Side-chain replacements in a minibinder against YbaZ

The target was the DNA base-flipping protein YbaZ from Stutzerimonas balearica.

Target sequence: MPDNFSAFSSPDDPAGRRSAVYAIMAQIPPGKVISYGELAALAGLGRAARWVGRLMSQLPDDTTLPWHRVIAAGGRLSLPAGSAAGAEQRARLRAEGLTIVKDRVDMRRHGWRSTESSG

Starting minibinder sequence: SKEYRETMEKVEALVNDFMKKADPNSVLGKRLAIFKTLLQKAKKGEVNEDTNLEAFKEFLKFLEDLKAQ

Folding the sequences together gives this model.
């Protein structure tokens, strides 16, 4: 019997990919952040940072998922500070105890190390 | 809270069923493991219920669709 589940691990499995991303996001604790690329890797999507970024833009306005904890590589806050989303992200991160300097957070201090991805 | 518990229980049952069949090194196997970790944290009260419910509902849709195939 072939492994029917292989077809659902393909790049054309958006529901499986979406749910995996949500599950990782739900586990990011307050005061910690990860990059779009790290989120994609933890969710088993490989190099799919752009896809994850698009998914974040499609979240409903009333989402409880901590989209503010997902940022660009190297700790960079790529959402413009002058935008509504960028301002809200910065406000939420500061409320969780992060220091933001020139659109960047210290990933050594605030980078989330999932137990599954430690390496 | 009632919706959360019911949804979590459905997800847990399906995760356990699929893990019996899935290759743990496959993409599906790794996704199941992610949700098993989330379930364990939820039982310990280590994660927010509203956030978990949103994640569980999305995964439940996926697993139910997969089961129907």
């Amino acid at each position: 019997m072939p492994d029917n589940f292989s077809a659902f691990s393909s790049p054309d499995d958006p529901a499986g990919r979406r749910s995996a991303v949500y599950a990782i996001m739900a586990q990011i604790p307050p005061g910690k952040v990860i990059s779009y690329g790290e989120l994609a890797a933890l969710a088993g999507l490989g190099r799919a940072a752009r896809w994850v970024g698009r998914l974040m833009s499609q979240l409903p306005d009333d989402t409880t998922l901590p989209w503010h904890r997902v940022i660009a590589a190297g700790g960079r806050l790529s959402l413009p500070a002058g935008s509504a989303a960028g301002a809200e992200q910065r406000a939420r991160l500061r409320a969780e105890g992060l220091t933001i300097v020139k659109d960047r957070v210290d990933m050594r201090r605030h980078g989330w190390r999932s137990t599954e991805s430690s390496g | 809270s009632k919706e959360y518990r019911e949804t979590m229980e459905k997800v847990e049952a399906l995760v356990n069923d699929f893990m019996k069949k899935a290759d743990p090194n496959s993409v599906l196997g790794k996704r199941l493991a992610i949700f098993k970790t989330l379930l364990q944290k939820a039982k310990k009260g280590e994660v927010n219920e509203d956030t978990n419910l949103e994640a569980f509902k999305e995964f439940l849709k996926f697993l139910e669709d997969l089961k129907a195939q």

All structures and effects on binding described here came from computation rather than experiment.

The first variant, Ala55Asn in helix 3 of the binder, scored far below the starting design. Ala55 had rested against Tyr22 of the target, whereas the variant could not be placed on YbaZ with confidence. Its contacts were therefore unknown, but a larger, polar amide may have been hard to accommodate where a methyl group had met the aromatic residue.

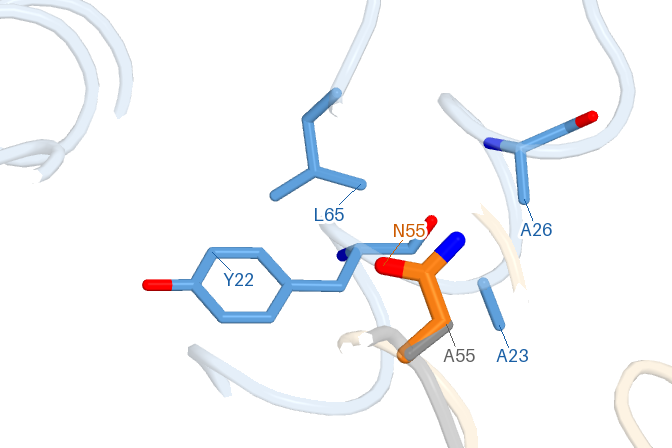
Ala55Asn, superposed on the earlier pose, with the old side chain in gray, the new one in orange and target residues Tyr22, Ala23, Ala26 and Leu65 in blue. Each close-up shows one of several predicted models, with close polar atoms joined by dashes; some don't hold up in repeat predictions, and the text doesn't count them.

Phe62Lys, further along helix 3, was a much poorer predicted binder than the starting design. The phenyl ring had covered the target's Ala15 and Gly16. Lysine instead formed a salt bridge with target Asp13, and the binder's Gln69 lost contact with target Phe8. Small residues leave a helix surface open to a flat ring, and the new ion pair apparently could not make up for that packing.

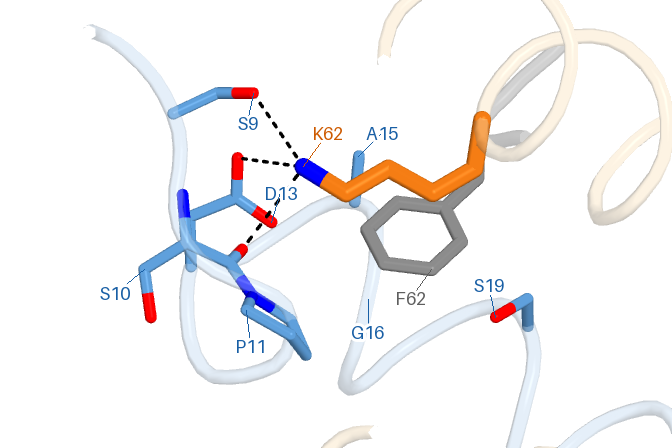
Phe62Lys with target residues including Asp13, Ala15, Gly16 and Ser19.

With Glu58Asn, also in helix 3, the binder was predicted to bind far worse. Glu58 had lain against Arg18, Ser19 and Tyr22 of the target and made a salt bridge with Arg18. Asparagine is shorter and uncharged, so it may have given up both packing and electrostatic attraction, although there was no reliable model of the complex in which to check this.

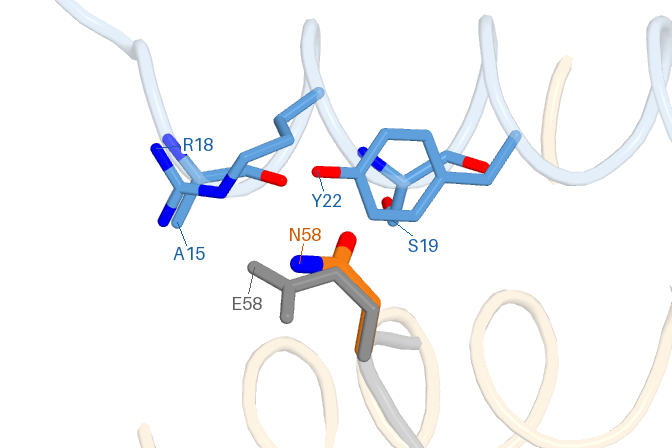
Glu58Asn, superposed on the earlier pose, with target residues Ala15, Arg18, Ser19 and Tyr22.

The helix 1 replacement Phe18Leu scored far below the starting design. Phe18 had packed against the target's Phe5, while leucine found no consistent partner. In helix 2, the binder's Ile34 and Leu38 parted from target Ala43 and Ala26, respectively, and its Lys41 lost a hydrogen bond to target Gln27. The aromatic pairing may thus have helped to seat the binder as a whole.

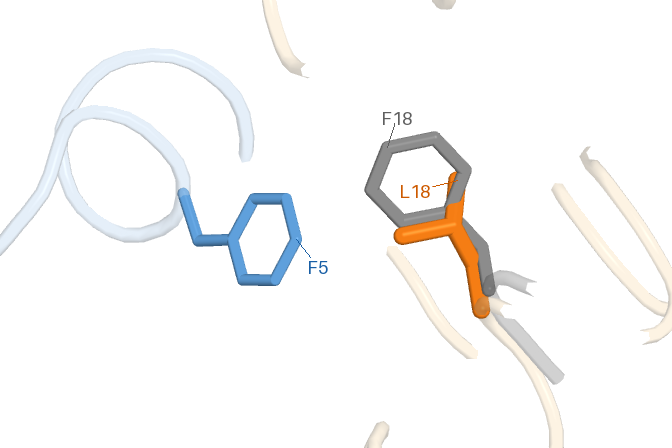
Phe18Leu with Phe5 of the target.

Glu58Pro was inferior to the starting design by the score. Proline kept contact with target Tyr22 but not with Arg18 or Ser19. Helix 2 lost the same contacts as in Phe18Leu, while the binder's Phe35 reached target Ala20, its Leu38 reached target Ile24, and its Asn52 hydrogen-bonded to target Gln27. The missing salt bridge and reduced packing probably outweighed these additions, and proline, which lacks a backbone amide hydrogen, may also have strained helix 3.

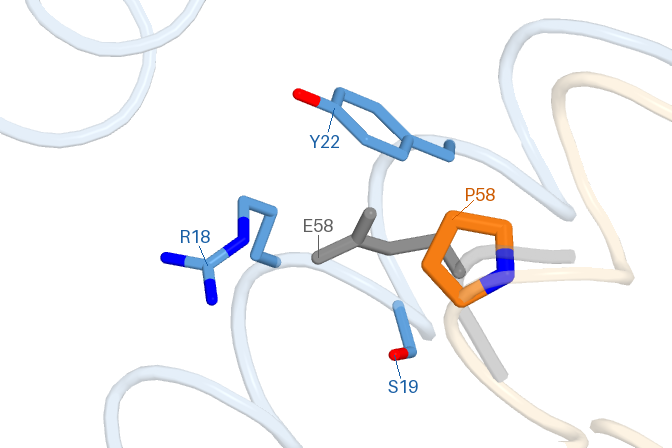
Glu58Pro with target residues Arg18, Ser19 and Tyr22.

One turn earlier in helix 3, Glu54Met gave a poorer predicted binder. Glu54 had engaged a target loop, hydrogen-bonding to Thr63 and to both the side chain and backbone of Thr64 while packing against Thr63 and Leu65. Methionine retained only the Leu65 contact, and the binder's Gln69 left target Phe8. A thioether is a weak substitute for a carboxylate as a hydrogen-bond acceptor, which likely accounted for the decline.

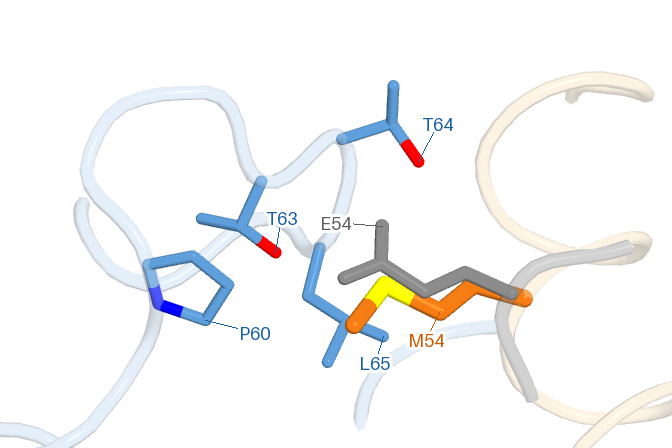
Glu54Met with target residues Pro60, Thr63, Thr64 and Leu65.

Glu58Tyr scored about level with the starting design and was not retained. Tyrosine could not form the salt bridge, but it still lay against target Arg18, Ser19 and Tyr22. Contacts elsewhere shifted much as they had with proline, so those shifts seemed unlikely to have decided either outcome. A negative charge was evidently dispensable here, perhaps because the broad ring supplied enough packing to compensate.

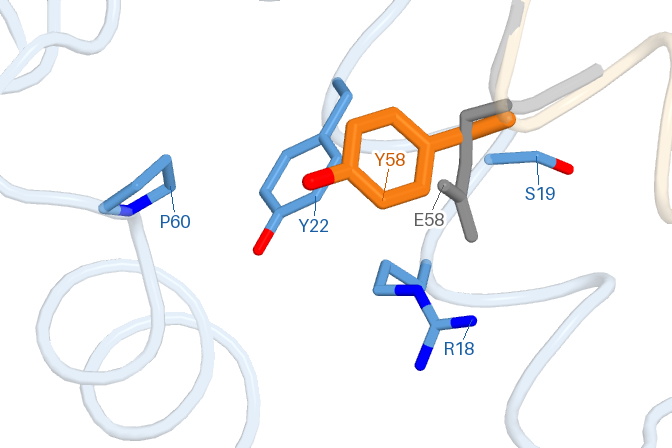
Glu58Tyr with target residues Arg18, Ser19, Tyr22 and Pro60.

The Glu54Arg variant was predicted to bind much worse than the starting design. Arginine abandoned the target loop from Thr63 to Leu65 and leaned on target Tyr22. The binder's Phe62 also exchanged target Ala15 for Asp13, and its Leu38 lost target Ala26. Because a guanidinium group donates hydrogen bonds where a carboxylate accepts them, it was presumably a poor match for the loop, and its bulk may have added to the cost.

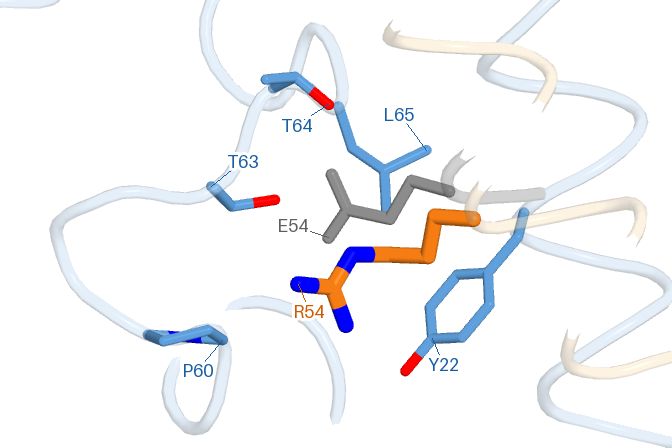
Glu54Arg with target residues including Tyr22, Thr63, Thr64 and Leu65.

Thr51Ala, near the beginning of helix 3, scored above the starting design and became the working design. Threonine had contacted only Ala26 of the target. Alanine kept that contact, added packing against target Leu65 and made a hydrogen bond through its backbone to target Thr64. Removing the branched side chain probably let the helix settle closer to the loop, and alanine's greater helix propensity may have helped.

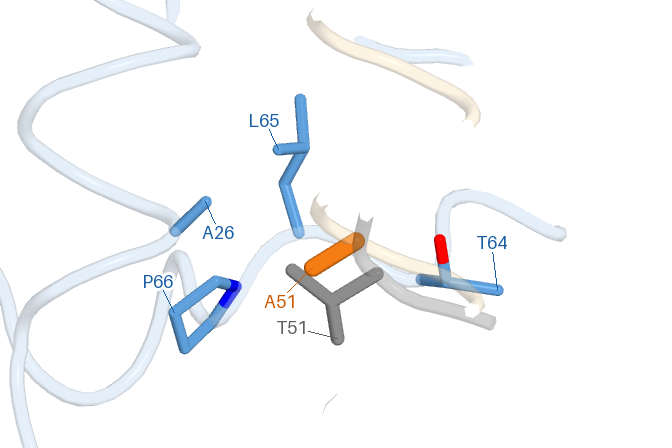
Thr51Ala with target residues Ala26, Thr64, Leu65 and Pro66.

On this background, Ala55Ile was far inferior by the score. Isoleucine touched target Ala23 as well as Tyr22, and new contacts joined the binder's Ile34 to target Ala23 and Gln27 and its Ala51 to target Thr64. However, Ala51 left target Ala26, and the hydrogen bonds from binder Lys41 to target Gln27 and from the binder's Asp50 backbone to target Thr64 were lost. Together with the asparagine result, this suggested that position 55 had little room for a larger side chain, whether polar or nonpolar.

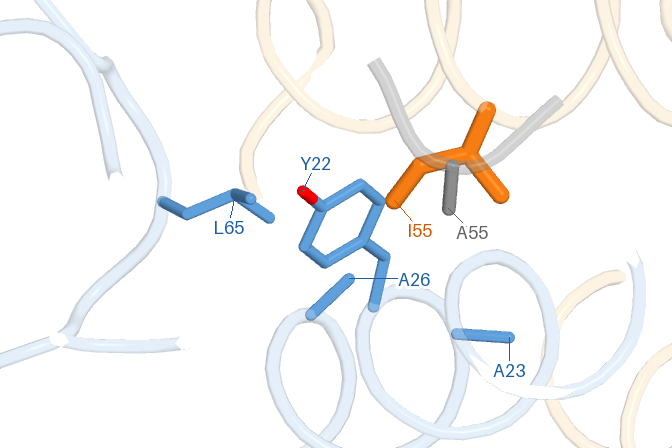
Ala55Ile with target residues Tyr22, Ala23, Ala26 and Leu65.

In helix 2, Leu28Ile produced a poorer predicted binder than the working design. Leucine had only grazed the target's Pro11, and isoleucine made similarly faint contact with the target's Ser9. These marginal contacts did not explain the result, though branching close to the backbone may have suited the helix less well.

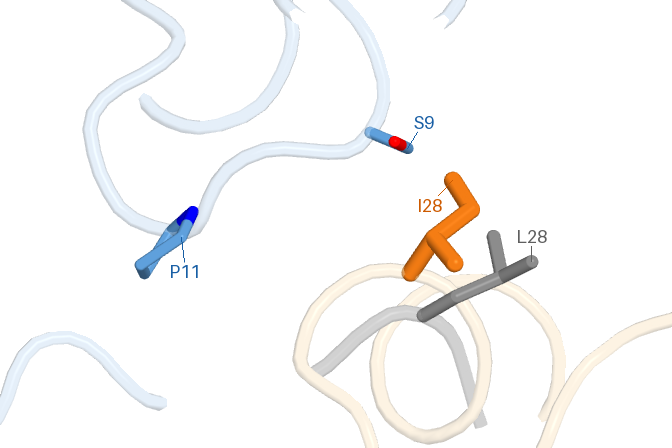
Leu28Ile with target residues Ser9 and Pro11.

Lys41Gln, later in helix 2, scored below the working design. Lysine had both packed against and hydrogen-bonded to target Gln27, whereas glutamine held no lasting contact with YbaZ. The binder's Asn52 took up a hydrogen bond to Gln27, and its Phe35 and Ala55 gained target Ala20 and Ala23, but its Ile34 and Glu58 lost packing against target Ile24 and Arg18. The shorter, neutral side chain perhaps lacked the reach to secure this end of the helix.

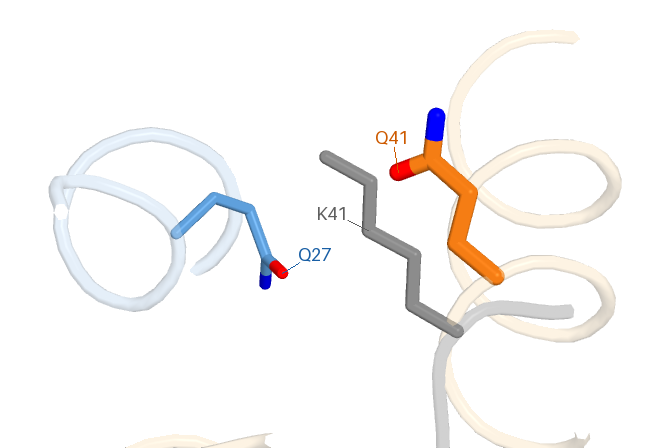
Lys41Gln with Gln27 of the target.

The helix 3 variant Phe59Tyr was predicted to bind worse than the working design. Either ring rested on target Ser19, so the differences lay elsewhere. The binder's Lys41 separated from target Gln27 and its Glu58 stopped packing against target Arg18, while the same new contacts appeared as in Lys41Gln. Accommodating the added hydroxyl may have shifted the helices, although the local contact gave no direct explanation.

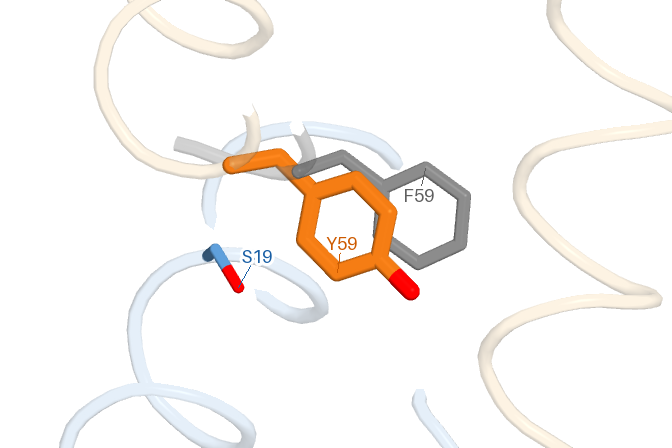
Phe59Tyr with Ser19 of the target.

Asn52Ala, in helix 3, was superior by the score and was carried forward with Thr51Ala in the working design. Both asparagine and alanine merely brushed target Ala26. The new contacts arose in helix 2, where the binder's Val27 met target Phe8 and Ser9 and its Leu28 met Phe8. The benefit therefore seemed indirect, possibly because alanine favors a helical backbone more than asparagine does.

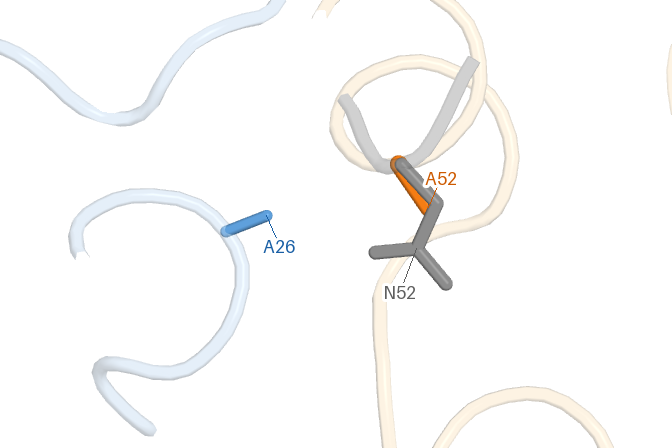
Asn52Ala with Ala26 of the target.

Glu54Lys scored below this new working design. Lysine lay against target Tyr22 and Leu65 but made none of glutamate's hydrogen bonds to Thr63 and Thr64. The binder's Asp50 also lost its backbone bond to target Thr64, and its Arg31 moved from target Asp13 and Arg17 toward Ala20. Binder Asn48 gained packing and a backbone hydrogen bond with target Ala26, apparently without making up the loss. As with methionine and arginine, the likely defect was the absence of a good acceptor facing the loop.

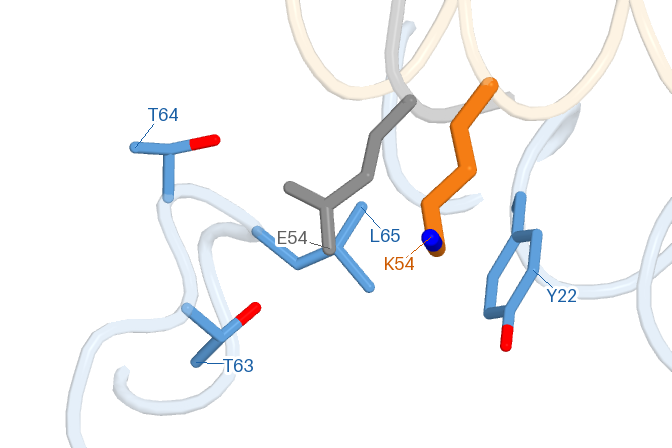
Glu54Lys with target residues Tyr22, Thr63, Thr64 and Leu65.

The replacement Ala51Gly made for a poorer predicted binder. Alanine had packed against target Ala26 and Leu65 and bonded through its backbone to Thr64, but glycine only skimmed these residues. The binder's Glu54 also lost its hold on target Thr63, although its Asn48 and Ala55 gained contacts with target Ala26 and Ala23. Since threonine and glycine both scored below alanine, a methyl group appeared to be the best fit of the three, and glycine's flexibility may also have loosened the helix.

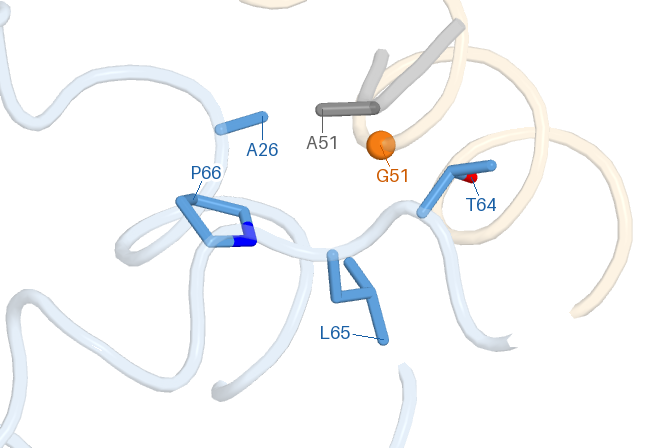
Ala51Gly with target residues Ala26, Thr64, Leu65 and Pro66.

Glu58Asp was predicted to bind about as well as the working design, which kept its glutamate. Aspartate preserved the salt bridge with target Arg18 and the packing against Arg18 and Tyr22, and it met Ser19 through a hydrogen bond. The binder's Val27 and Leu28 left target Phe8, while its Val27 and Leu38 gained target Pro11 and Ala26. The contrast with the similarly sized asparagine, albeit on an earlier background, suggested that a short side chain here depended on its charge.

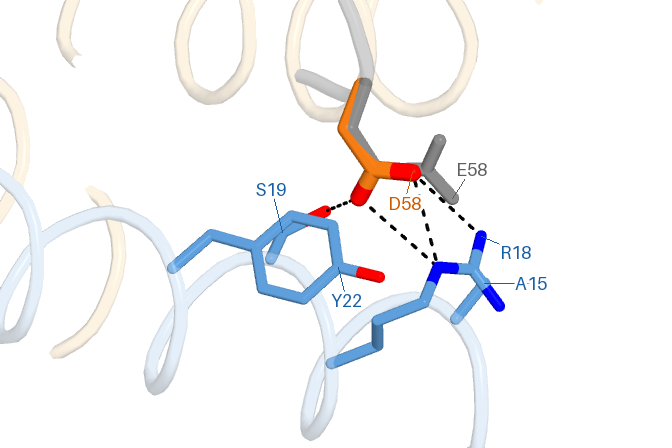
Glu58Asp with target residues Ala15, Arg18, Ser19 and Tyr22.

Asp50Pro, at the beginning of helix 3, left the score essentially unchanged and was not adopted. Like aspartate, proline packed against target Thr64 and hydrogen-bonded to it through the backbone. Elsewhere, the binder's Phe62 gained target Asp13, its Val27 and Leu28 lost target Phe8, and its Arg31 drew away from the like-charged target Arg17. The tolerance probably reflected a bond that did not require the side chain, along with the ease with which proline fits the first turn of a helix.

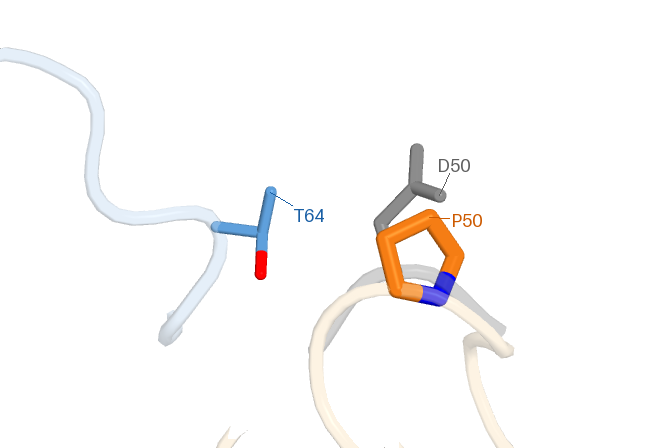
Asp50Pro with Thr64 of the target.

The best design of the series was Thr51Ala/Asn52Ala, a far better predicted binder than the starting design, with a confidently modelled interface.

Final sequence: SKEYRETMEKVEALVNDFMKKADPNSVLGKRLAIFKTLLQKAKKGEVNEDAALEAFKEFLKFLEDLKAQ

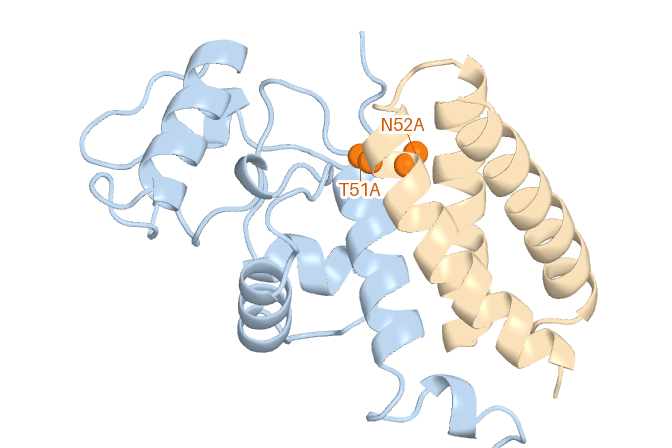
The whole Thr51Ala/Asn52Ala complex, with the target in pale blue, the binder in pale orange and the side chains that differ from the start as orange spheres.

Overall, the predictions favored a binder that laid helices 2 and 3 over the target helix running from Ala15 to Gln27. The binder's Ile34, Phe35 and Leu38 supplied nonpolar packing around target Ala23, Ile24 and Ala43, its Arg31 paired with target Asp13, and its Val27 and Leu66 met target Phe8, although none of these positions was varied. Among those that were, the preferred binder residues were lysine at 41 to reach target Gln27, phenylalanine at 59 and 62 to cover target Ser19 and Gly16, and leucine over isoleucine at 28. Phenylalanine was also strongly preferred to leucine at 18, even though it was not among the final contacts.

In helix 3 of the binder, the predictions favored alanine at 51 and 55, where the approach to the target appeared close, and at 52, where the effect seemed indirect. Position 54 was best served by glutamate, hydrogen-bonded to target Thr63 and Thr64. Position 58 accepted either an acid paired with target Arg18 or a broadly packing tyrosine, and position 50 accepted aspartate or proline with its backbone hydrogen bond intact. The predictions disfavored added bulk at 55, glycine or threonine at 51, methionine or a positive charge at 54, asparagine or proline at 58, tyrosine at 59 and lysine at 62.